# Designing a minibinder against an Asp23/Gls24 family protein

The target is an Asp23/Gls24 family envelope stress response protein from an Erysipelotrichaceae bacterium.

Target sequence: MIKLSDNENGIIVLKKDVFTSIAYISALEEKGILLDKGTFKKHVTCKIQEGKVSVAIDLKIRYGQNVQKTCTNVQNRVYKSIHDMTDIKCEVVDVNVIGFNFSAQ

Starting binder sequence: VRIRYRVGDLDLDVALEQDDDGEWWLTVRRRGSERVLFRIRIPAEEIGDDREAFVREQADLHLRNPN

Here is the predicted structure of the unmutated complex.
Amino acid sequence: MIKLSDNENGIIVLKKDVFTSIAYISALEEKGILLDKGTFKKHVTCKIQEGKVSVAIDLKIRYGQNVQKTCTNVQNRVYKSIHDMTDIKCEVVDVNVIGFNFSAQ
Amino acid sequence: VRIRYRVGDLDLDVALEQDDDGEWWLTVRRRGSERVLFRIRIPAEEIGDDREAFVREQADLHLRNPN
Repeated sequence: MIKLSDNENGIIVLKKDVFTSIAYISALEEKGILLDKGTFKKHVTCKIQEGKVSVAIDLKIRYGQNVQKTCTNVQNRVYKSIHDMTDIKCEVVDVNVIGFNFSAQ
Repeated sequence: VRIRYRVGDLDLDVALEQDDDGEWWLTVRRRGSERVLFRIRIPAEEIGDDREAFVREQADLHLRNPN
């Protein structure tokens, strides 16, 4: 967890689930990727060490799509969204391509 | 095994690497950088005998797409 504020009104703390939820939603905006809709925690993980947030995303990419461009776009979306919503800059956003979708979708 | 791979203005290093859990990955780095841009999981049974030819084939398949 990361303490966002600690003042006369109380304490605000951000748990890992906040970061994984933002990352999941942000990644879904990129066309041509697949994230399992069930347990996104299995495919989107967060590590918080010494106040530093790192996110890892396991995803599948539509067959024939440019992998380098798609992965870069996902990374940029996730970095921006977490920063915009929490004011925290991620240390790392890793993208792991675990497979390809061959469906005619 | 590591190859140099160029796509447009990008000059990349593409390597076949095994992680601590024994999973194989095609890792992509910008040439001259130690930071992995992204990686693609490779089933061990799909890795060909000629590792360099395999890595080049994978790079052509996944990285050469102009779009």

All structures and binding effects described here are predicted by computation, not measured.

1. The starting binder is the first template, the best design so far against which a new one is compared. V36S replaces a loop valine that has no steady contact with the target. Predicted affinity increases, and this design becomes the template. Ser36 makes no steady contact either, so the contacts do not explain the gain.

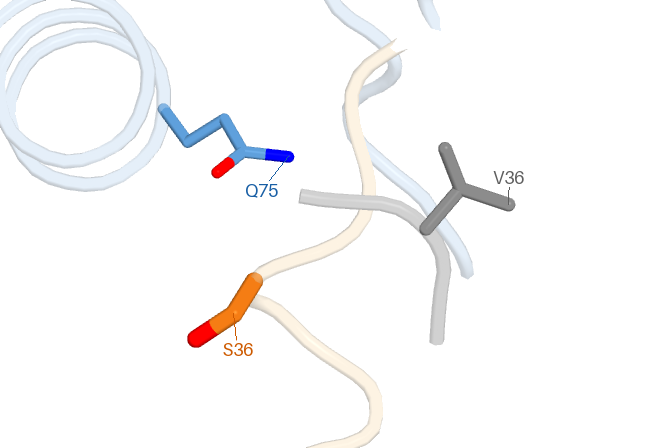
V36S near target Gln75, with the previous binder laid onto the new pose, the old side chain in gray, the new one in orange and the target in blue. These views use one predicted model apiece and draw its polar contacts as dashes; the description keeps to bonds found in a majority of the models.

2. F38Y+R39Y+R41E alters the binder's fourth strand. Phe38 packs against target Val67, Gln68, Cys71 and Val95. Arg39 pairs its backbone with target Val95 and Val97 and hydrogen-bonds to Asn96, while Arg41 pairs with Val97 and rests on Ile98. The design is expected to be a much weaker binder. No reliable complex emerges. A hydroxyl at position 38 may suit its largely nonpolar surroundings poorly, but any of the mutations could be responsible.

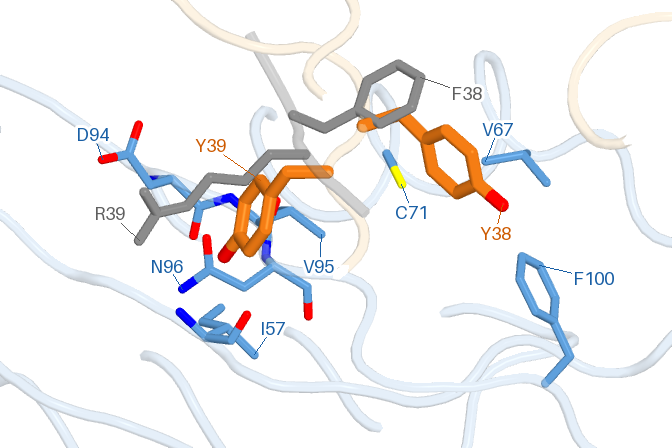
F38Y and R39Y laid onto the template's pose, near target Val67, Cys71, Val95 and Asn96.

3. S33G+E34L changes two binder loop residues, neither in steady contact with the target. Predicted affinity increases greatly, and both mutations are carried forward. The new residues also lack steady contacts, but their neighbors gain some: Ser36 hydrogen-bonds to the backbone of target Val93, and Leu37 packs against target Asp94 and bonds to it through its own backbone. Glycine's flexibility or the loss of a negative charge may let the loop settle against the target's strand.

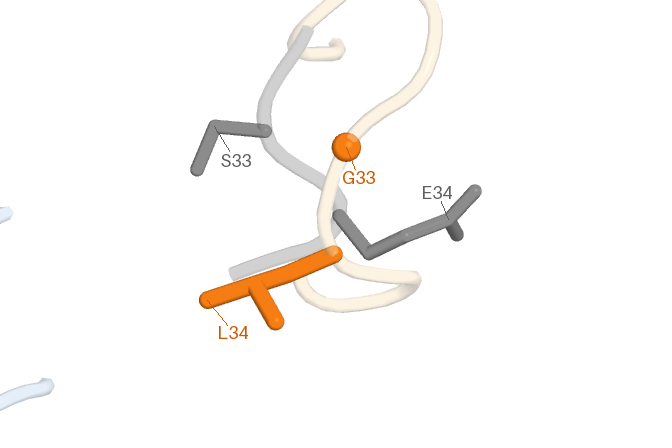
S33G and E34L, with no target residue close enough to be drawn.

4. In R30D+H62D, the binder gives up Arg30, which grazes target Thr72, and His62, which packs against target Val67 and Phe100 and forms backbone hydrogen bonds with Val67 and Gln68. The pair is predicted to be very harmful. The binder's placement becomes uncertain. A carboxylate beside valine and phenylalanine would be costly to bury, although the mutation at position 30 may also contribute.

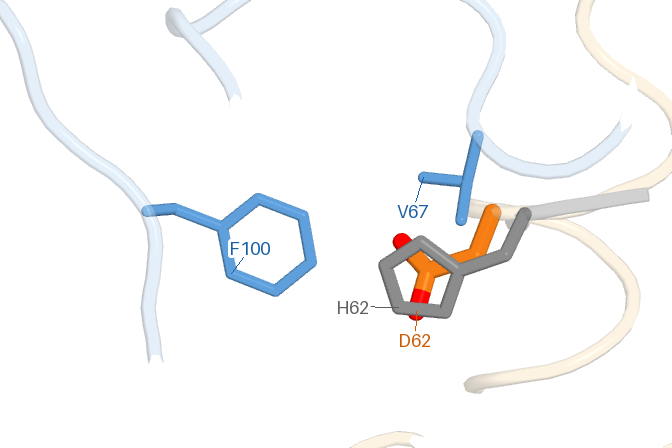
H62D beside target Val67 and Phe100.

5. S36T+F38A+R41G replaces binder Ser36, bonded to the backbone of target Val93; Phe38, packed between the target's helix and Val95; and Arg41, which contacts target Val97 and Ile98. This is expected to reduce affinity sharply, and no dependable pose is found. Alanine would leave much of the ring's space empty and glycine could loosen the strand, but their effects cannot be separated from that of threonine.

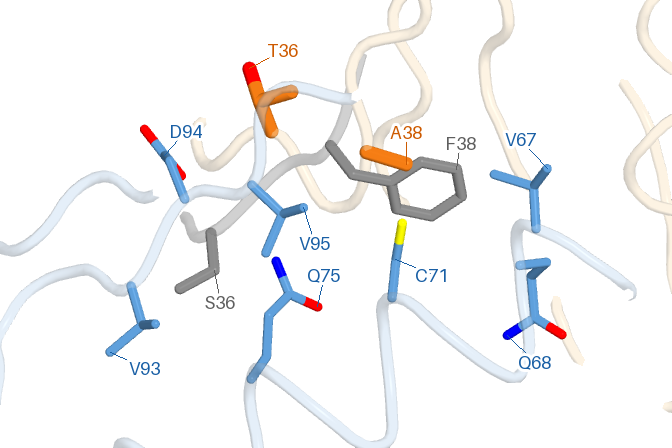
F38A and S36T laid onto the template's pose, near target Val67, Gln68, Cys71, Val93 and Val95.

6. S36R+R64A+P66N changes Ser36, the partner of target Val93, and two residues in the binder's tail. The Arg64 backbone hydrogen-bonds to target Asn66, which Pro66 lightly touches. Predicted affinity decreases. Arg36 only brushes target Asp94, Ala64 only brushes target Asn66, and the binder's new Asn66 has no steady contact. Binder Leu37 also loses its hold on target Asp94 and Val95, suggesting that the loop has shifted.

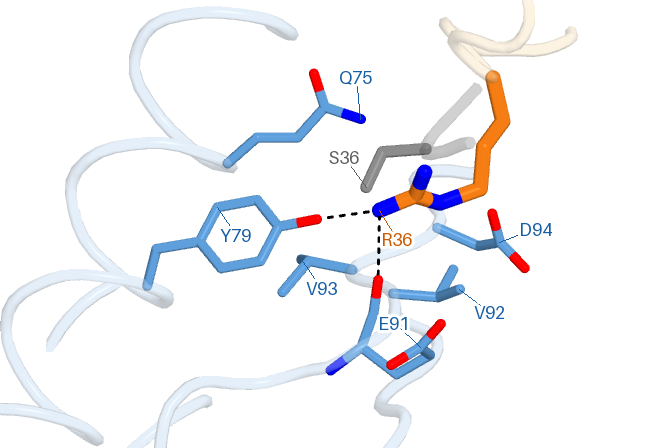
S36R near target Tyr79, Glu91, Val93 and Asp94.

7. L37F+F38L+I40K acts on the middle of the interface. Binder Leu37 bonds through its backbone to target Gln75, Asp94 and Val95, Phe38 lies against the target's helix, and Ile40 packs against target Val67, Val97 and Phe100. A much weaker binder is expected. The prediction settles on no clear binding mode. Lysine in the hydrophobic site of Ile40 is a plausible cause, though it is not tested alone.

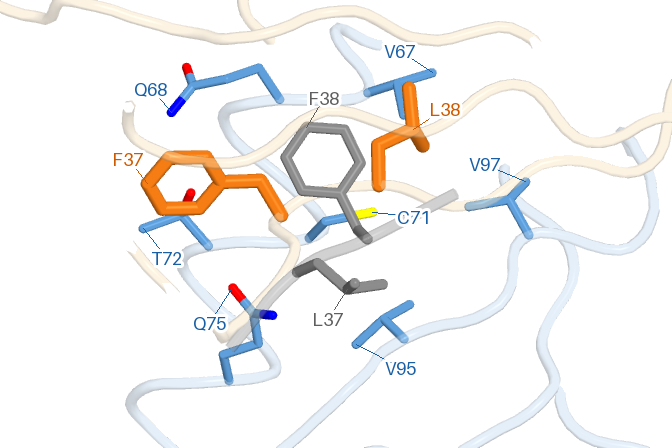
L37F and F38L laid onto the template's pose, near target Val67, Cys71, Gln75 and Val95.

8. S36N exchanges the binder serine bonded to target Val93 for a somewhat larger polar residue. Predicted affinity decreases steeply. Asn36 finds no steady partner, and neighboring Leu37 loses its contacts with target Asp94 and Val95. Polarity alone is apparently insufficient here, and the side chain probably needs a hydrogen-bonding geometry that suits the loop.

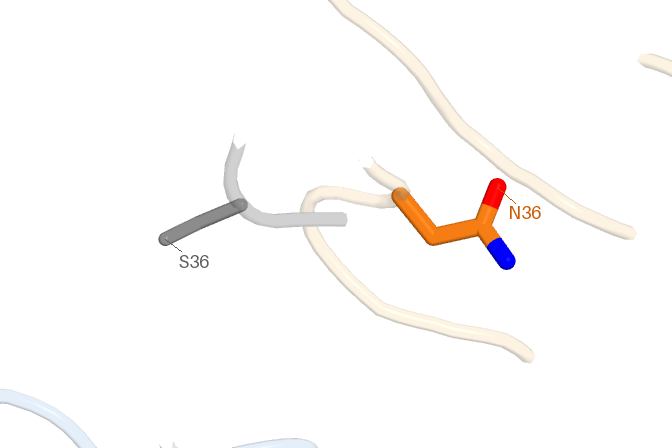
S36N, with the previous binder laid onto the new pose and no target residue close enough to be drawn.

9. R35Q replaces a binder loop arginine that forms a salt bridge with target Glu91 and packs against Val92. The mutation is predicted to be harmless but brings no gain, so the template stays. Gln35 makes only glancing contact with target Glu91, Val92 and Asp94. The salt bridge seems to contribute little, as is common for charge pairs exposed to water.

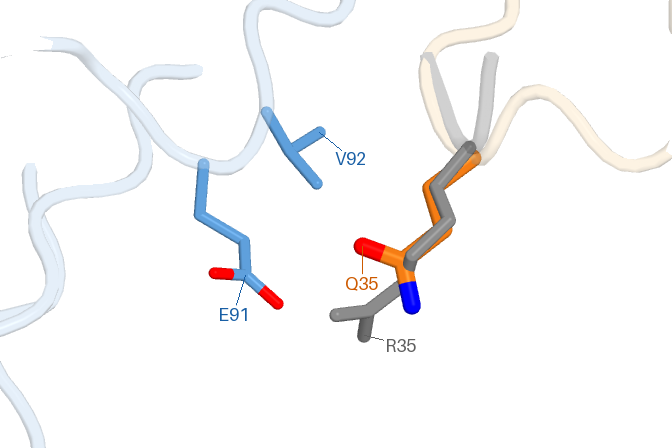
R35Q beside target Glu91 and Val92.

10. S36D puts a carboxylate in place of the binder hydroxyl that bonds to target Val93. Predicted affinity is essentially unchanged, and serine is retained. Asp36 hydrogen-bonds to target Tyr79 and packs against it. This new partner may compensate for the lost backbone bond, something the similarly sized asparagine does not achieve in design 8.

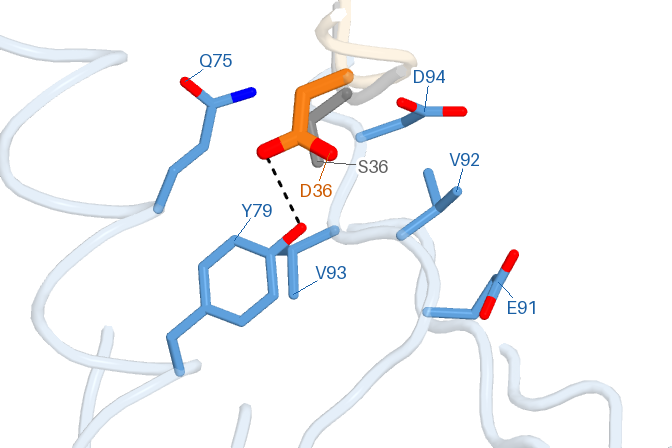
S36D near target Gln75, Tyr79, Val93 and Asp94.

11. L10S+R35K+R41N replaces binder Leu10, which packs against target Gln68; Arg35, which contacts target Glu91 and Val92; and Arg41, which bonds to target Val97 and Ile98. The combination is expected to enhance affinity and becomes the template. Ser10 hydrogen-bonds to Gln68, Lys35 just reaches Glu91 and Val92, and Asn41 keeps the backbone pairing with Val97 while giving up Ile98. Binder Leu34 now packs against target Tyr79, and Ser36 against target Val93. A polar partner for Gln68 and a closer loop fit may outweigh the losses, but no single mutation can be credited.

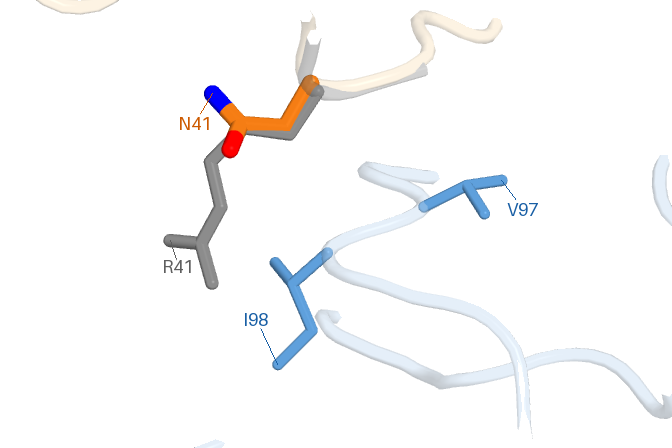
R41N beside target Val97 and Ile98.

12. S36I+N41R changes binder Ser36, which in this template hydrogen-bonds to both target Tyr79 and Val93, and Asn41, which pairs with target Val97. The design is expected to be a far weaker binder. Arg41 recovers its contacts with target Ile98, and the binder's tail gains bonds to target Gly64 and Asn66. However, Ile36 merely grazes target Asp94, binder Leu34 leaves Tyr79, and binder Arg30 loses hydrogen bonds to target Thr72 and Gln75. Isoleucine cannot supply serine's bonds, which probably unseats the loop.

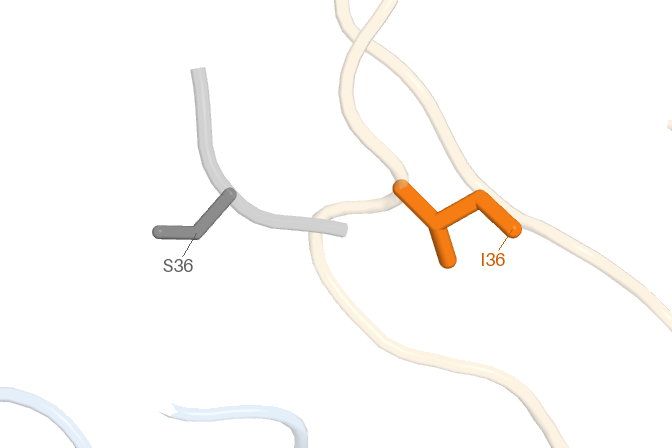
S36I, with the previous binder laid onto the new pose and no target residue close enough to be drawn.

13. L63W enlarges a residue in the binder's helix that packs against target Gln68. This is predicted to be strongly harmful. Trp63 still touches Gln68, and binder Leu12 joins it, but binder Ser10, Arg30 and Leu34 lose their contacts with target Gln68, Gln75 and Tyr79, respectively. The bulky ring may push the binder out of position along the target's helix.

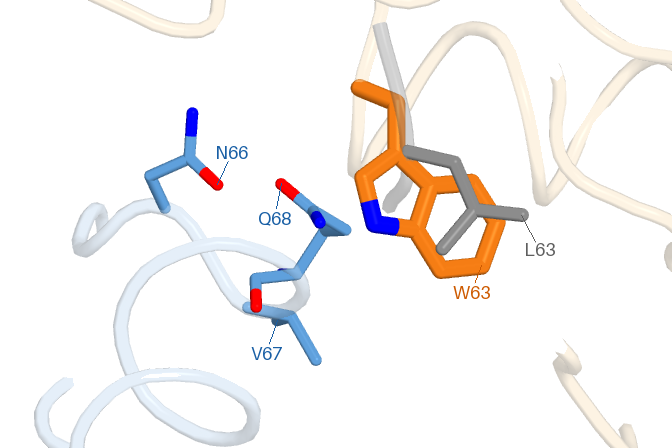
L63W beside target Asn66, Val67 and Gln68.

14. S36I, now on its own, removes the binder hydroxyl that links target Tyr79 and Val93. It is expected to reduce affinity greatly. No trustworthy pose remains. This mutation could therefore account for the result of design 12 without any contribution from N41R.

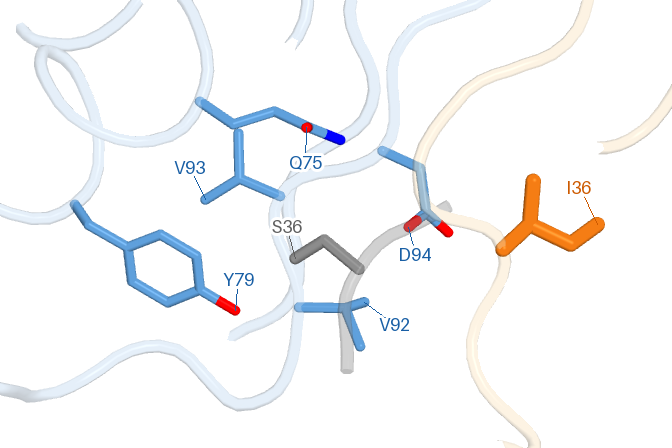
S36I laid onto the template's pose, near target Gln75, Tyr79, Val93 and Asp94.

15. S10E+K35R+S36V replaces binder Ser10, bonded to target Gln68; Lys35, in light contact with target Glu91 and Val92; and Ser36, bonded to target Tyr79 and Val93. Predicted affinity decreases markedly, and the complex is no longer well defined. Arg35 is tolerated in earlier templates, so suspicion falls on the longer, charged Glu10 and on Val36, which reverses the helpful mutation of design 1.

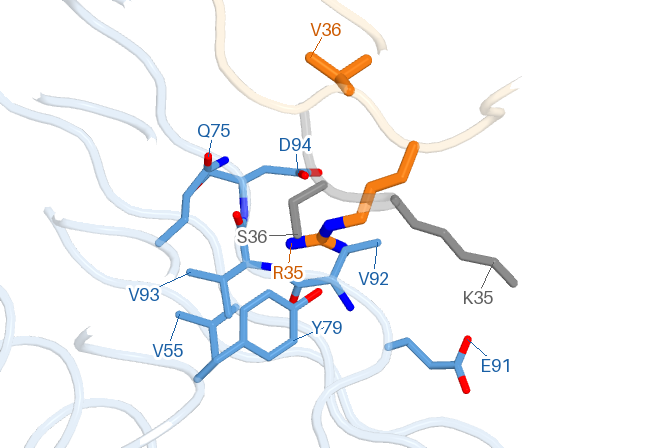
K35R and S36V laid onto the template's pose, near target Tyr79, Glu91, Val92 and Val93.

16. V7L+L34S+R39Y changes binder Val7, which grazes target Gln68; Leu34, which packs against target Tyr79; and Arg39, which pairs with the target's strand and bonds to Asn96. The set is predicted to be highly harmful. The binder finds no convincing position. Serine would cover less of Tyr79, and tyrosine may not reproduce arginine's bond to Asn96. R39Y also appears in design 2, but never alone.

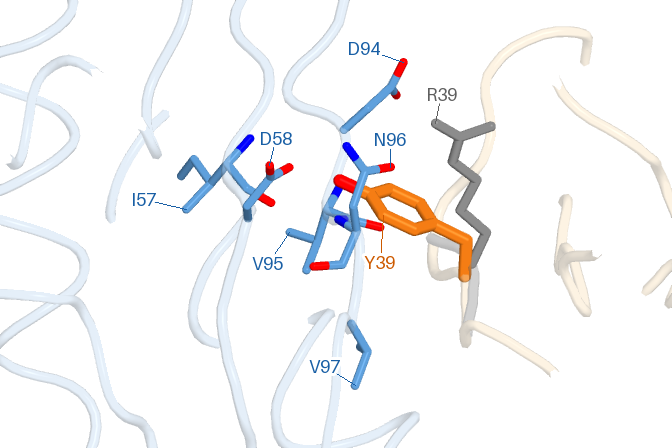
R39Y laid onto the template's pose, near target Asp94, Val95, Asn96 and Val97.

17. L34E+I40M replaces binder Leu34, resting on target Tyr79, and Ile40, seated among target Val67, Val97 and Phe100. The design is expected to be a substantially weaker binder, and its pose is unreliable. Glutamate undoes part of design 3, while methionine lacks the branched shape that makes isoleucine well suited to a strand. Either could matter.

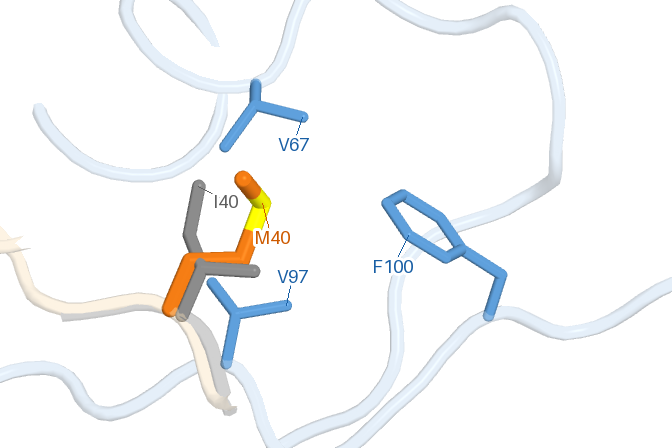
I40M beside target Val67, Val97 and Phe100.

18. S36P substitutes proline for the binder serine that contacts target Tyr79 and Val93. Predicted affinity decreases drastically, with no credible complex. Proline has neither a hydroxyl nor a backbone NH to donate, and its ring may force the loop out of shape.

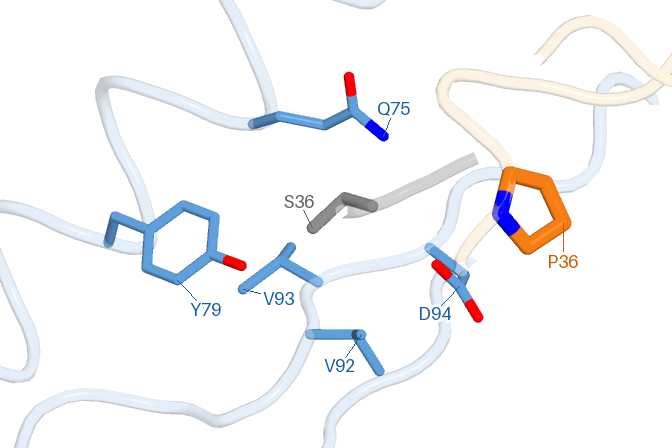
S36P laid onto the template's pose, near target Gln75, Tyr79, Val93 and Asp94.

Design 11 is the best overall, carrying L10S+S33G+E34L+R35K+V36S+R41N. It is expected to be a much stronger binder than the starting sequence, and its interface is predicted with confidence.

Final binder sequence: VRIRYRVGDSDLDVALEQDDDGEWWLTVRRRGGLKSLFRINIPAEEIGDDREAFVREQADLHLRNPN

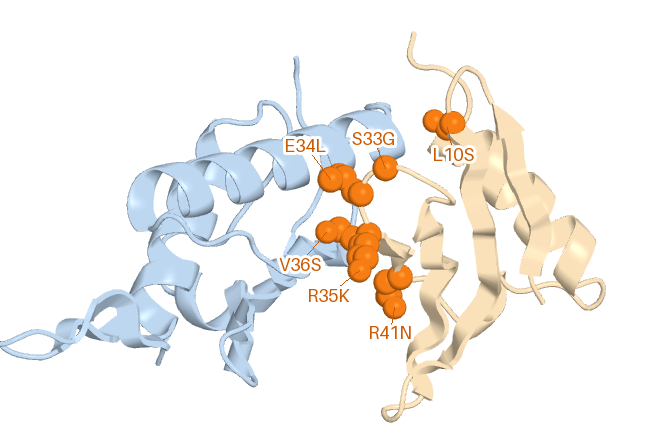
The final complex, with the target in pale blue, the binder in pale orange and the side chains that differ from the start as orange spheres.

The predictions favor a binder whose residues 37 to 41 pair through their backbone with the target's strand at Val95 and Val97. Hydrophobic side chains anchor this segment: Phe38 against target Val67, Cys71 and Val95, and Ile40 against target Val67, Val97 and Phe100. Binder Arg39 and Trp25 cover target Asn96, and His62 adds packing on Val67 and Phe100. Every design that alters position 38, 39, 40 or 62 fares much worse, though always with other mutations present, so the cautious choice is to keep these residues and avoid putting charge in the hydrophobic patch.

In the preceding loop, the predictions favor Gly33 with Leu34, which packs against target Tyr79, and a short side chain at position 36 that can hydrogen-bond to target Tyr79 or the Val93 backbone. Serine serves, and aspartate matches it in the one template tested. Asparagine, isoleucine and proline are best avoided. Along the target's helix, the favored design offers Ser10 and Leu63 to Gln68, where tryptophan at position 63 appears too bulky, and Arg30 to Thr72 and Gln75. Neither the salt bridge to target Glu91 nor the contact with target Ile98 appears necessary for predicted binding.